Researcher: A loop glutamate, met by two of the antibody's arginines and a serine, stands out at this site on the Thiamine S protein from Methanoplanus.

The target is: MRCKFTLTKENITKEAEFEEGTPLSDLLFNCGIIPDTVIIELNGRIIPEDEPAEEADYDVVTTASRG

The starting antibody Fv is: VH: EVQLVESGPGLVQPSQSLSITCTVSGFSLSSRGVHWVRQSPGKGLEWLGVIWSGGSTDYNAAFISRLSITKDNSKSQVFFKMNSLQPNDTAVYYCDREISGGGGIVYWGQGTLVTVSA VL: DVLMTQSPLSLPVSLGDQASISCRSSQTLVDSDGDIYLEWYLQKPGQSPKLLIYKGSKLLYGVPDRFSGSGSGTDFTLKISRVEAEDLGVYYCFQSLQYPLTFGGGTKLEIK

Folding the sequences together gives this model.
């Protein structure tokens, strides 16, 4: 399965391949994105990073992190 | 799948200590902090404190004199201890985790009811 | 501490009505980057609170489009365009900017 992560503030797109059931956090980490530092959006909705990835184009928004 | 499960004593006598264990799965305590919130009829939802991934803590000042939060990363357990309980400490106690990016608590335990007898 | 004040405390509605719930904070919930640290939760009877709205206006996945959040500074509003039975429960606002993190007192949405 394949998906894209577009870092919207940085205007960078990264691609990931994955097996069904893989959490978004694992794919972000494998792309060099620290999951704690970003919000994941799909179709205008916020998705928790621990949800299974789907074949989709995700927006990834960098935010200030707490803790 | 992320889960948090609270395990507490149910009933506590006045002036005694409360100990609750939060067992987590689907994430590592070395990478994420765990918050504690309680809900009571008199005070509603109250944030009590947090233990961060590195082991540092922040406490609500109203509770800091009697609250201790610790953890064991290898056991995936967070330990909540509160001393000198009184009847108005009767509440449902939750352990919680924020969404990535911070700010929103998206993962809640089911809560454990703690009753302090009168 | 940041005081969170919700109004009304109880909101009786008929199904299909629009509902509007207000939350006011004693300090601004907007940081220097313009980010809003205000969340909305729904707690249904017998359940833990569930996050509905993140950073003032962003819907969580699975939340129906009839929900919306708005506001800035210290004044925030949650609206439901057409209330359904599954929307009943207690709504809480929550500020995530300053410790201690604080909740509003709740607004009970109930059928007339």
């Amino acid at each position: 399965m394949r998906c894209k992560f577009t870092l919207t503030k940085e205007n960078i797109t990264k691609e990931a391949e994955f097996e069904e059931g893989t959490p978004l956090s694992d794919l972000l980490f494998n792309c060099g994105i620290i999951p704690d530092t970003v919000i994941i959006e799909l179709n205008g909705r916020i998705i928790p990073e621990d949800e299974p990835a789907e074949e989709a184009d995700y927006d990834v928004v960098t935010t200030a992190s707490r803790g | 799948e992320v889960q948090l499960v609270e395990s507490g004593p149910g009933l506590v006598q006045p002036s005694q200590s409360l100990s609750i264990t939060c067992t987590v799965s689907g994430f590592s305590l070395s990478s994420r902090g765990v918050h504690w919130v309680r809900q009571s009829p008199g005070k509603g939802l109250e944030w009590l404190g947090v233990i961060w991934s590195g082991g540092s803590t922040d406490y609500n000042a109203a509770f800091i004199s009697r609250l201790s939060i610790t953890k064991d990363n290898s056991k995936s357990q967070v330990f909540f201890k509160m001393n000198s309980l009184q009847p108005n400490d009767t509440a449902v106690y939750y352990c919680d985790r924020e969404i990535s990016g911070g700010g929103g608590i998206v993962y809640w335990g089911q809560g454990t009811l703690v009753t302090v007898s009168a | 501490d940041v005081l969170m004040t919700q109004s009304p405390l109880s909101l009786p509605v008929s199904l299909g009505d629009q509902a509007s719930i207000s939350c006011r904070s004693s300090q601004t919930l907007v940081d220097s980057d313009g980010d809003i640290y205000l969340e909305w939760y729904l707690q249904k009877p017998g359940q833990s609170p569930k996050l509905l709205i993140y950073k003032g206006s962003k819907l969580l996945y699975g939340v129906p489009d009839r929900f919306s959040g708005s506001g800035s500074g210290t004044d925030f509003t949650l609206k439901i365009s057409r209330v359904e039975a599954e929307d009943l429960g207690v709504y809480y606002c929550f500020q995530s900017l300053q410790y201690p993190l604080t909740f509003g007192g709740g607004t009970k949405l109930e059928i007339k």

Modeller: That is Glu49. Prefixes H: and L: mark the heavy and light chains, each numbered sequentially, and unprefixed residues belong to the target. The heavy CDR3 lies against Asp36, Val38, Glu49 and Asp50, while the light CDR2 runs along Arg45 and Ile46. Every structure and effect on binding here is computed, not measured.

Researcher: What happens with H:G33N in CDR1 and H:E98V in CDR3?

Modeller: Predicted affinity increases, and both are carried forward. Neither original residue has a steady target contact. Now H:Val98 packs against Gly67 and H:Asn33 grazes it, though a few contacts elsewhere disappear. Removing a negative charge near an acidic site may help, but the substitutions' shares cannot be separated.

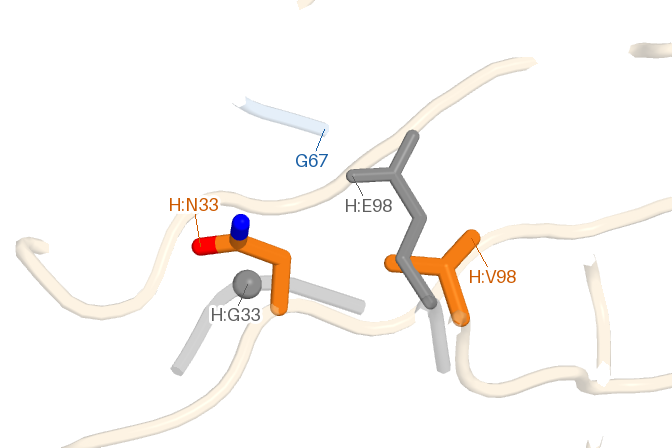
H:E98V and H:G33N beside Gly67, with old side chains gray, new ones orange and target residues blue. Here and below, any dashes link polar atoms that lie close in one sampled model; only those that persist from model to model count as bonds in the text.

Researcher: And H:G102Y, further along CDR3?

Modeller: It is disfavored relative to the best design so far. H:Gly102 only brushes Arg66 and Gly67, and the tyrosine mutant has no reliable pose. The loop may need glycine's small size or flexibility here.

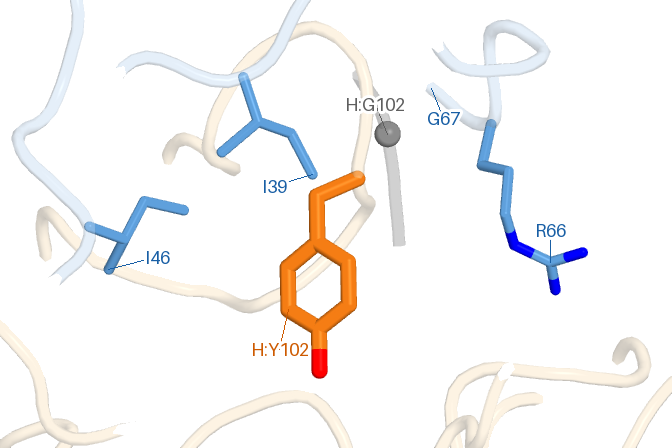
H:G102Y with target Ile39, Ile46, Arg66 and Gly67.

Researcher: How does H:S100Y, in the same loop, fare?

Modeller: Predicted affinity decreases. The serine hydrogen-bonds to Glu49 and the Val38 backbone. Tyrosine packs against Pro35, Asp36 and Glu49 but keeps only the bond from its own backbone to Glu49, and H:Arg32 loses its salt bridge to Asp36. This ring's packing apparently does not repay the lost polar contacts.

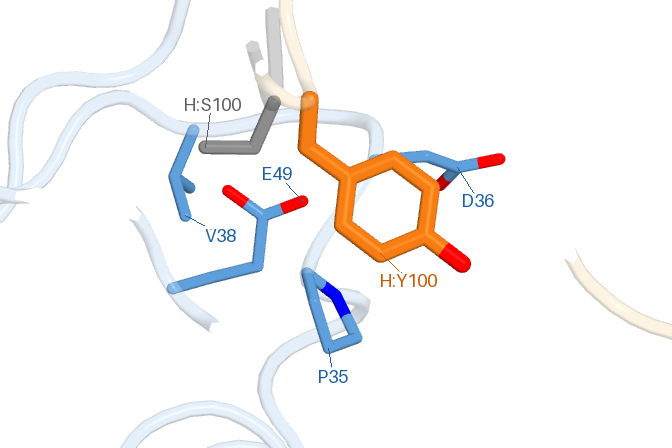
H:S100Y with target Pro35, Asp36, Val38 and Glu49.

Researcher: What about H:G101W in CDR3 with L:L60E in the light CDR2?

Modeller: The calculation strongly disfavors them. In the best design so far, H:Gly101 bonds backbone to backbone with Asp36, and L:Leu60 rests on Ile46. The mutant cannot be placed with confidence. Crowding at the glycine or charge beside the hydrophobic isoleucine could be responsible.

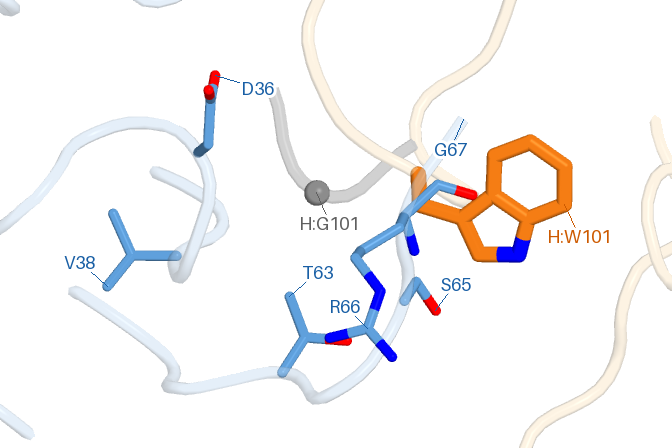
H:G101W laid onto the earlier design's pose, with target Asp36, Val38, Thr63, Ser65, Arg66 and Gly67.

Researcher: Suppose CDR3 takes H:G103S and H:Y107M.

Modeller: Predicted affinity falls. H:Gly103 lightly touches Gly67, and H:Tyr107 skims Pro48 and Asp50. The mutant's pose is uncertain, and such marginal contacts do not explain the loss.

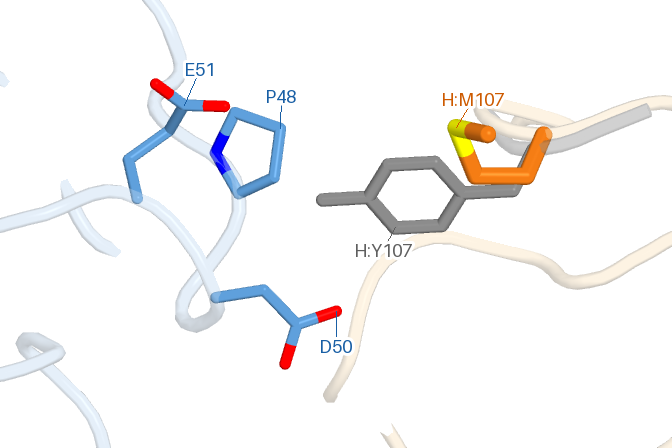
H:Y107M with target Pro48, Asp50 and Glu51.

Researcher: What comes of H:R32K in CDR1 together with H:Y107K?

Modeller: This pair is disfavored. H:Lys32 preserves the arginine's salt bridges to Asp36 and Glu49, while H:Lys107 gives up the light touch on Pro48 and Asp50 and just reaches Glu51. H:Ser100 loses its bond to the Val38 backbone. Extra positive charge alone does not seem to satisfy this acidic surface.

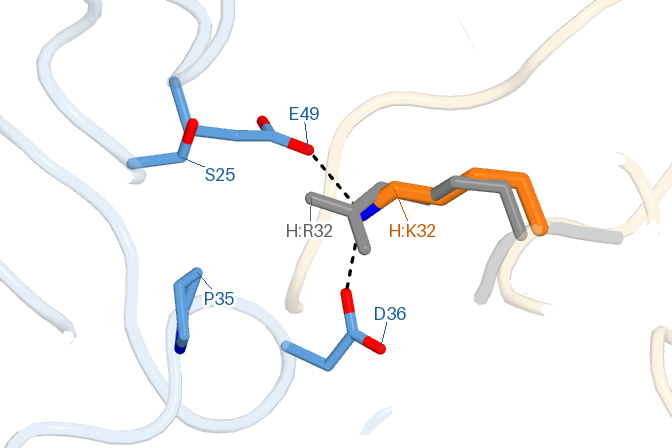
H:R32K with target Ser25, Pro35, Asp36 and Glu49.

Researcher: And L:L60N with L:Y99F, in the light CDR2 and CDR3?

Modeller: Predicted affinity drops. L:Leu60 packs on Ile46, whereas L:Tyr99 scarcely meets Gly67. No dependable pose emerges for the mutant. Polar asparagine is plausibly a poor partner for isoleucine, though the phenylalanine may contribute.

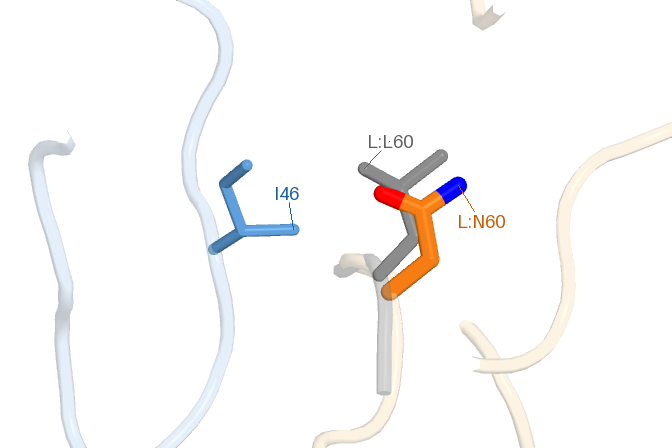
L:L60N beside target Ile46.

Researcher: What does H:S100W do?

Modeller: Predicted affinity increases greatly, and this mutant becomes the best design so far. Tryptophan gives up the serine's side-chain hydrogen bonds but keeps the backbone bond to Glu49. It packs against Pro35, Asp36 and Glu49, as tyrosine does, and also Ser25, Leu28 and Val38. That broader fit into a partly hydrophobic pocket probably explains why the two aromatics differ. Nearby, H:Arg32 trades its Asp36 salt bridge for one with Asp50.

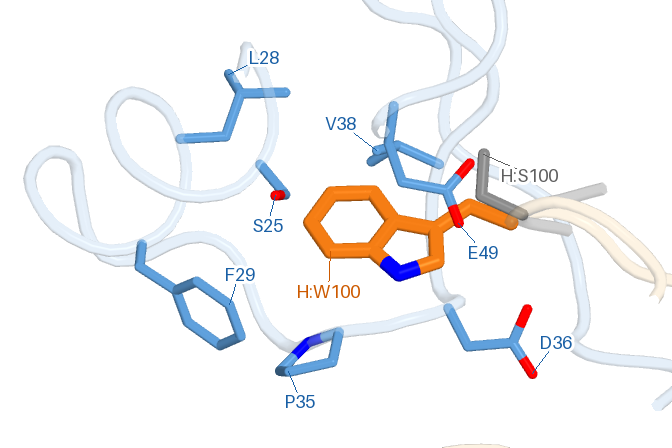
H:S100W with target Ser25, Leu28, Phe29, Pro35, Asp36, Val38 and Glu49.

Researcher: How about H:W52T in the heavy CDR2 and L:Y54L in the light framework?

Modeller: They are strongly favored by the calculation, and both join the best design so far. H:Thr52 loses the tryptophan's packing on Gly67, and L:Leu54 keeps the tyrosine's contact with Ile46 but not Ile39. Neighboring L:Lys55 now packs on Ile39 and hydrogen-bonds to Thr63, while H:Arg32 releases Asp50. Smaller side chains may let the light chain settle better, but neither substitution can be credited alone.

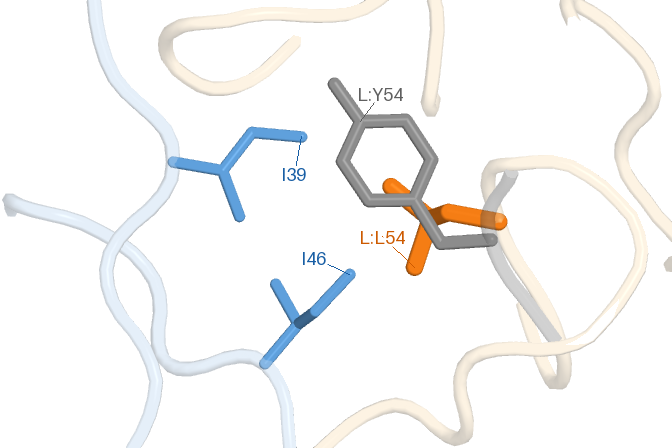
L:Y54L with target Ile39 and Ile46.

Researcher: What if the light CDR2 carries L:K58M and L:L60E?

Modeller: Predicted affinity decreases sharply. Methionine packs on Glu41 and Ile46 but cannot form the lysine's salt bridge with Glu41. L:Glu60 only grazes Arg45, Ile46 and Pro48, losing the leucine's packing on Ile46 and backbone bond to Arg45. The pair seems to mismatch both partners, taking charge away from a glutamate and putting it beside an isoleucine.

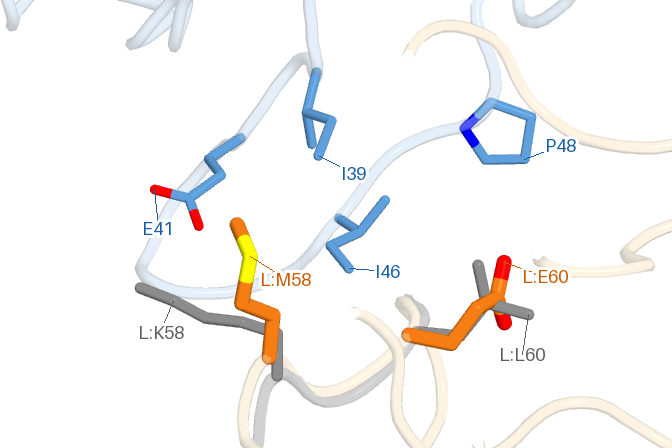
L:K58M and L:L60E with target Ile39, Glu41, Ile46 and Pro48.

Researcher: And H:G101Y with L:Y61V, also in that light loop?

Modeller: The calculation disfavors them. H:Tyr101 packs on Asp36 and Thr37 but lacks the glycine's backbone bond to Val38, and H:Trp100 shifts from Ser25 and Leu28 toward Ile39 and Thr63. L:Val61 retains the backbone bond to Ile46 and touches Ile47, but loses the tyrosine's packing on Pro48 and Glu51 and its hydrogen bond to Glu51. Either disturbance could account for the result.

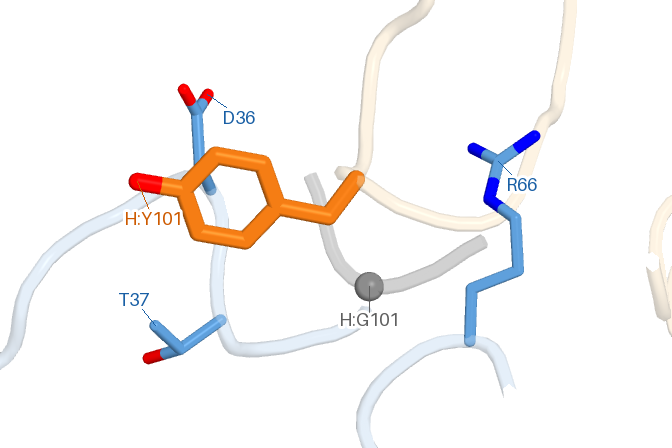
H:G101Y with target Asp36, Thr37 and Arg66, the old binder laid onto the new pose.

Researcher: Where do H:N33L and H:R97F lead?

Modeller: To a large decrease in predicted affinity. Position 33 merely swaps a faint contact with Gly67 for one with Asp36. H:Arg97, at the base of CDR3, forms salt bridges with Glu49 and Asp50, whereas phenylalanine has no steady contact. H:Trp100 also loses Ser25, Leu28 and Pro35. The arginine may help hold the loop in place, although its effect is not isolated.

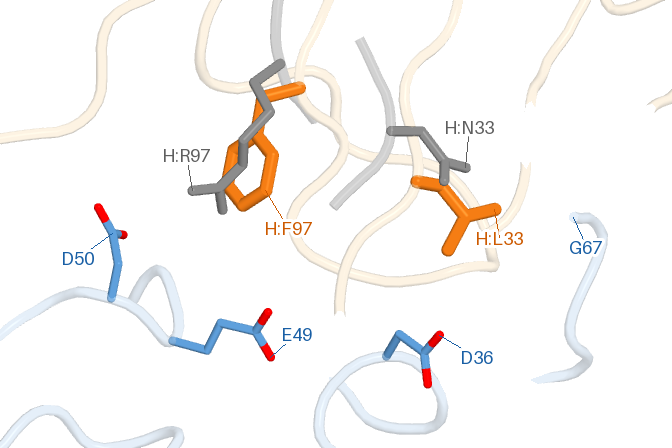
H:R97F and H:N33L with target Asp36, Glu49, Asp50 and Gly67.

Researcher: What about H:G101E with H:G102E?

Modeller: That mutant is strongly disfavored. H:Glu102 gains packing along Ala64, Ser65 and Arg66 and hydrogen bonds to Arg66, where glycine hardly touches. But H:Glu101 loses the Val38 backbone bond and puts negative charge near Asp36, and H:Trp100 again leaves Ser25 and Leu28. Repulsion and a displaced loop probably outweigh the new contacts.

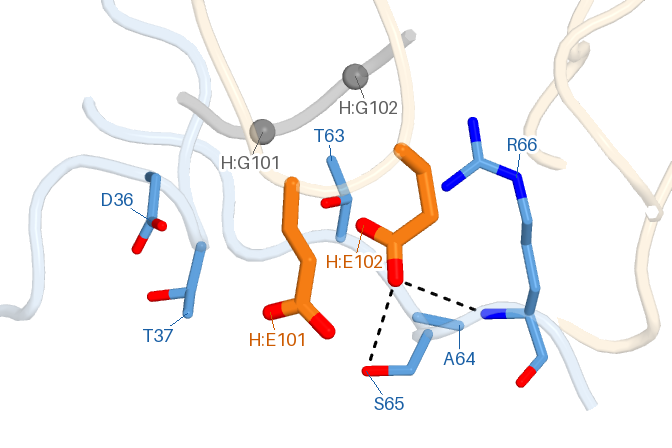
H:G101E and H:G102E with target Asp36, Thr37, Thr63, Ala64, Ser65 and Arg66, the old binder laid onto the new pose.

Researcher: How do H:R97P and L:Y61N compare with the best design so far?

Modeller: Predicted affinity is lower. Proline loses the arginine's salt bridges to Glu49 and Asp50. L:Asn61 keeps the hydrogen bonds to Ile46 and Glu51, but packs on Ile47 instead of Pro48 and Glu51. The light chain's bonds to Thr63 also go. As with phenylalanine, losing the charge at H:97 is a plausible cause, though not the only one.

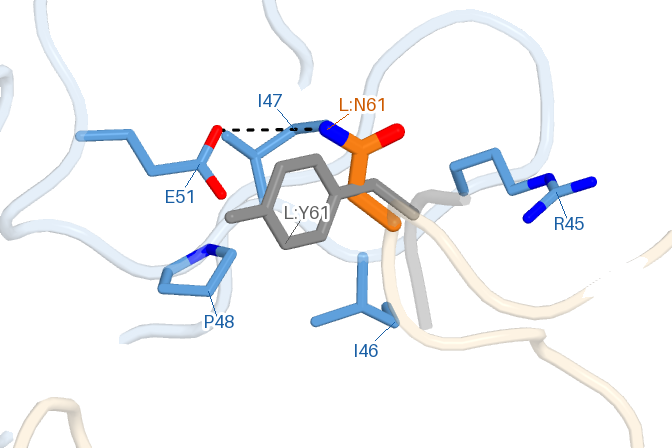
L:Y61N with target Arg45, Ile46, Ile47, Pro48 and Glu51.

Researcher: And L:D35P in the light CDR1, combined with L:L54Q?

Modeller: They are disfavored. L:Asp35 forms a salt bridge with Lys9 and a hydrogen bond with Thr63, while proline only brushes Thr63. L:Gln54 still packs on Ile46, as leucine does. Bonds from L:Tyr37 to the Ala64 backbone and from L:Lys55 to Thr63 also vanish, suggesting that this polar network matters.

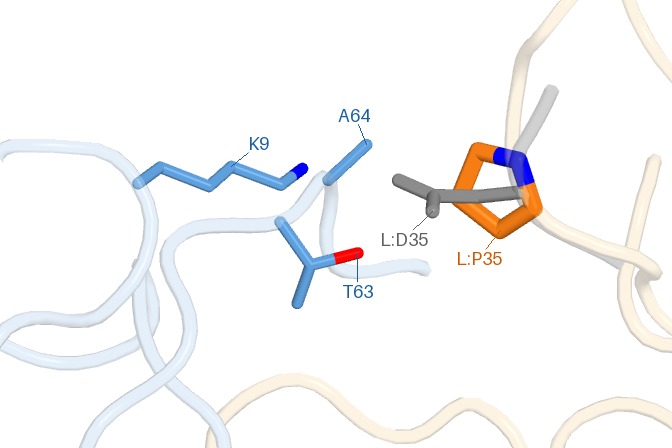
L:D35P with target Lys9, Thr63 and Ala64.

Researcher: What happens with H:W100S and L:L60I?

Modeller: Predicted affinity falls steeply. Serine regains its hydrogen bond to the Val38 backbone but, of the tryptophan's packing partners, keeps only Glu49. L:Ile60 preserves the leucine's contacts with Arg45 and Ile46, so the emptied pocket is the more visible loss.

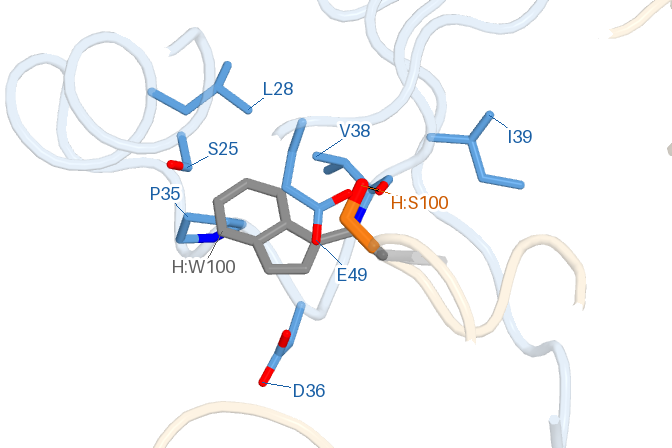
H:W100S with target Ser25, Leu28, Pro35, Asp36, Val38, Ile39 and Glu49.

Researcher: And H:W100S on its own?

Modeller: It is disfavored, though less heavily than the pair. Serine hydrogen-bonds to Glu49 and packs on it and Pro35, but no longer reaches Ser25, Leu28, Asp36 or Val38. This supports the tryptophan's value and suggests that L:L60I carries a cost of its own, which its unchanged contacts do not explain.

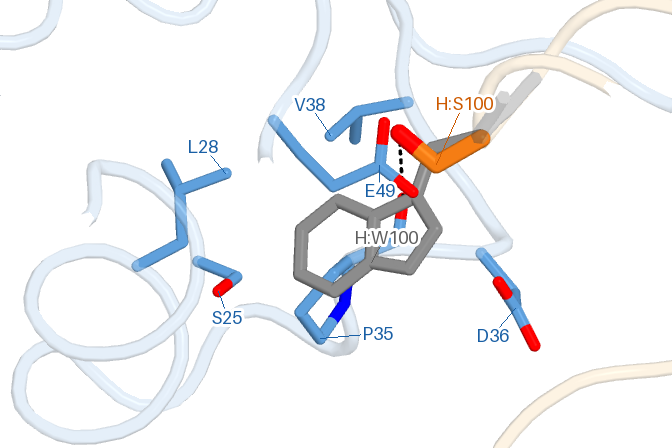
H:W100S alone, with target Ser25, Leu28, Pro35, Asp36, Val38 and Glu49.

Researcher: Which design is best overall?

Modeller: The one carrying H:G33N, H:W52T, H:E98V, H:S100W and L:Y54L. Its predicted affinity is far above that of the start, and its interface is modelled with confidence.

Its sequence is: VH: EVQLVESGPGLVQPSQSLSITCTVSGFSLSSRNVHWVRQSPGKGLEWLGVITSGGSTDYNAAFISRLSITKDNSKSQVFFKMNSLQPNDTAVYYCDRVIWGGGGIVYWGQGTLVTVSA VL: DVLMTQSPLSLPVSLGDQASISCRSSQTLVDSDGDIYLEWYLQKPGQSPKLLILKGSKLLYGVPDRFSGSGSGTDFTLKISRVEAEDLGVYYCFQSLQYPLTFGGGTKLEIK

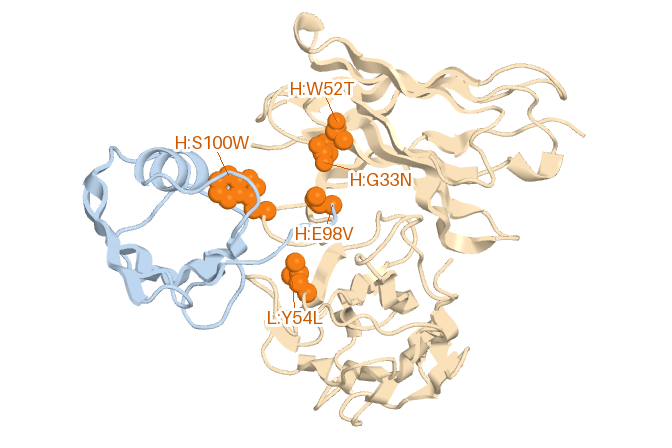
The whole final complex, with the target pale blue, the binder pale orange and side chains that differ from the start as orange spheres.

Researcher: So what does this target want from a binder?

Modeller: Most clearly, the predictions favor tryptophan at H:100, reaching Ser25, Leu28, Pro35 and Val38 while its backbone bonds to Glu49. Neither serine nor tyrosine matches it. They also favor leaving H:101 and H:102 as glycines, with H:Gly101 bonding to Asp36 and Val38.

The remaining evidence comes from paired substitutions and is less certain. It favors complementary charges: H:Arg32 and H:Arg97 against the acidic patch around Glu49, L:Lys58 against Glu41, and L:Asp35 against Lys9. Ile46 appears to suit leucines at L:54 and L:60, with L:Tyr61 bonding to its backbone and covering Pro48 and Glu51. The predictions argue against bulk in the CDR3 glycines, added negative charge near Asp36, polar replacements for the leucines on Ile46, and changes that draw the tryptophan away from Ser25 and Leu28.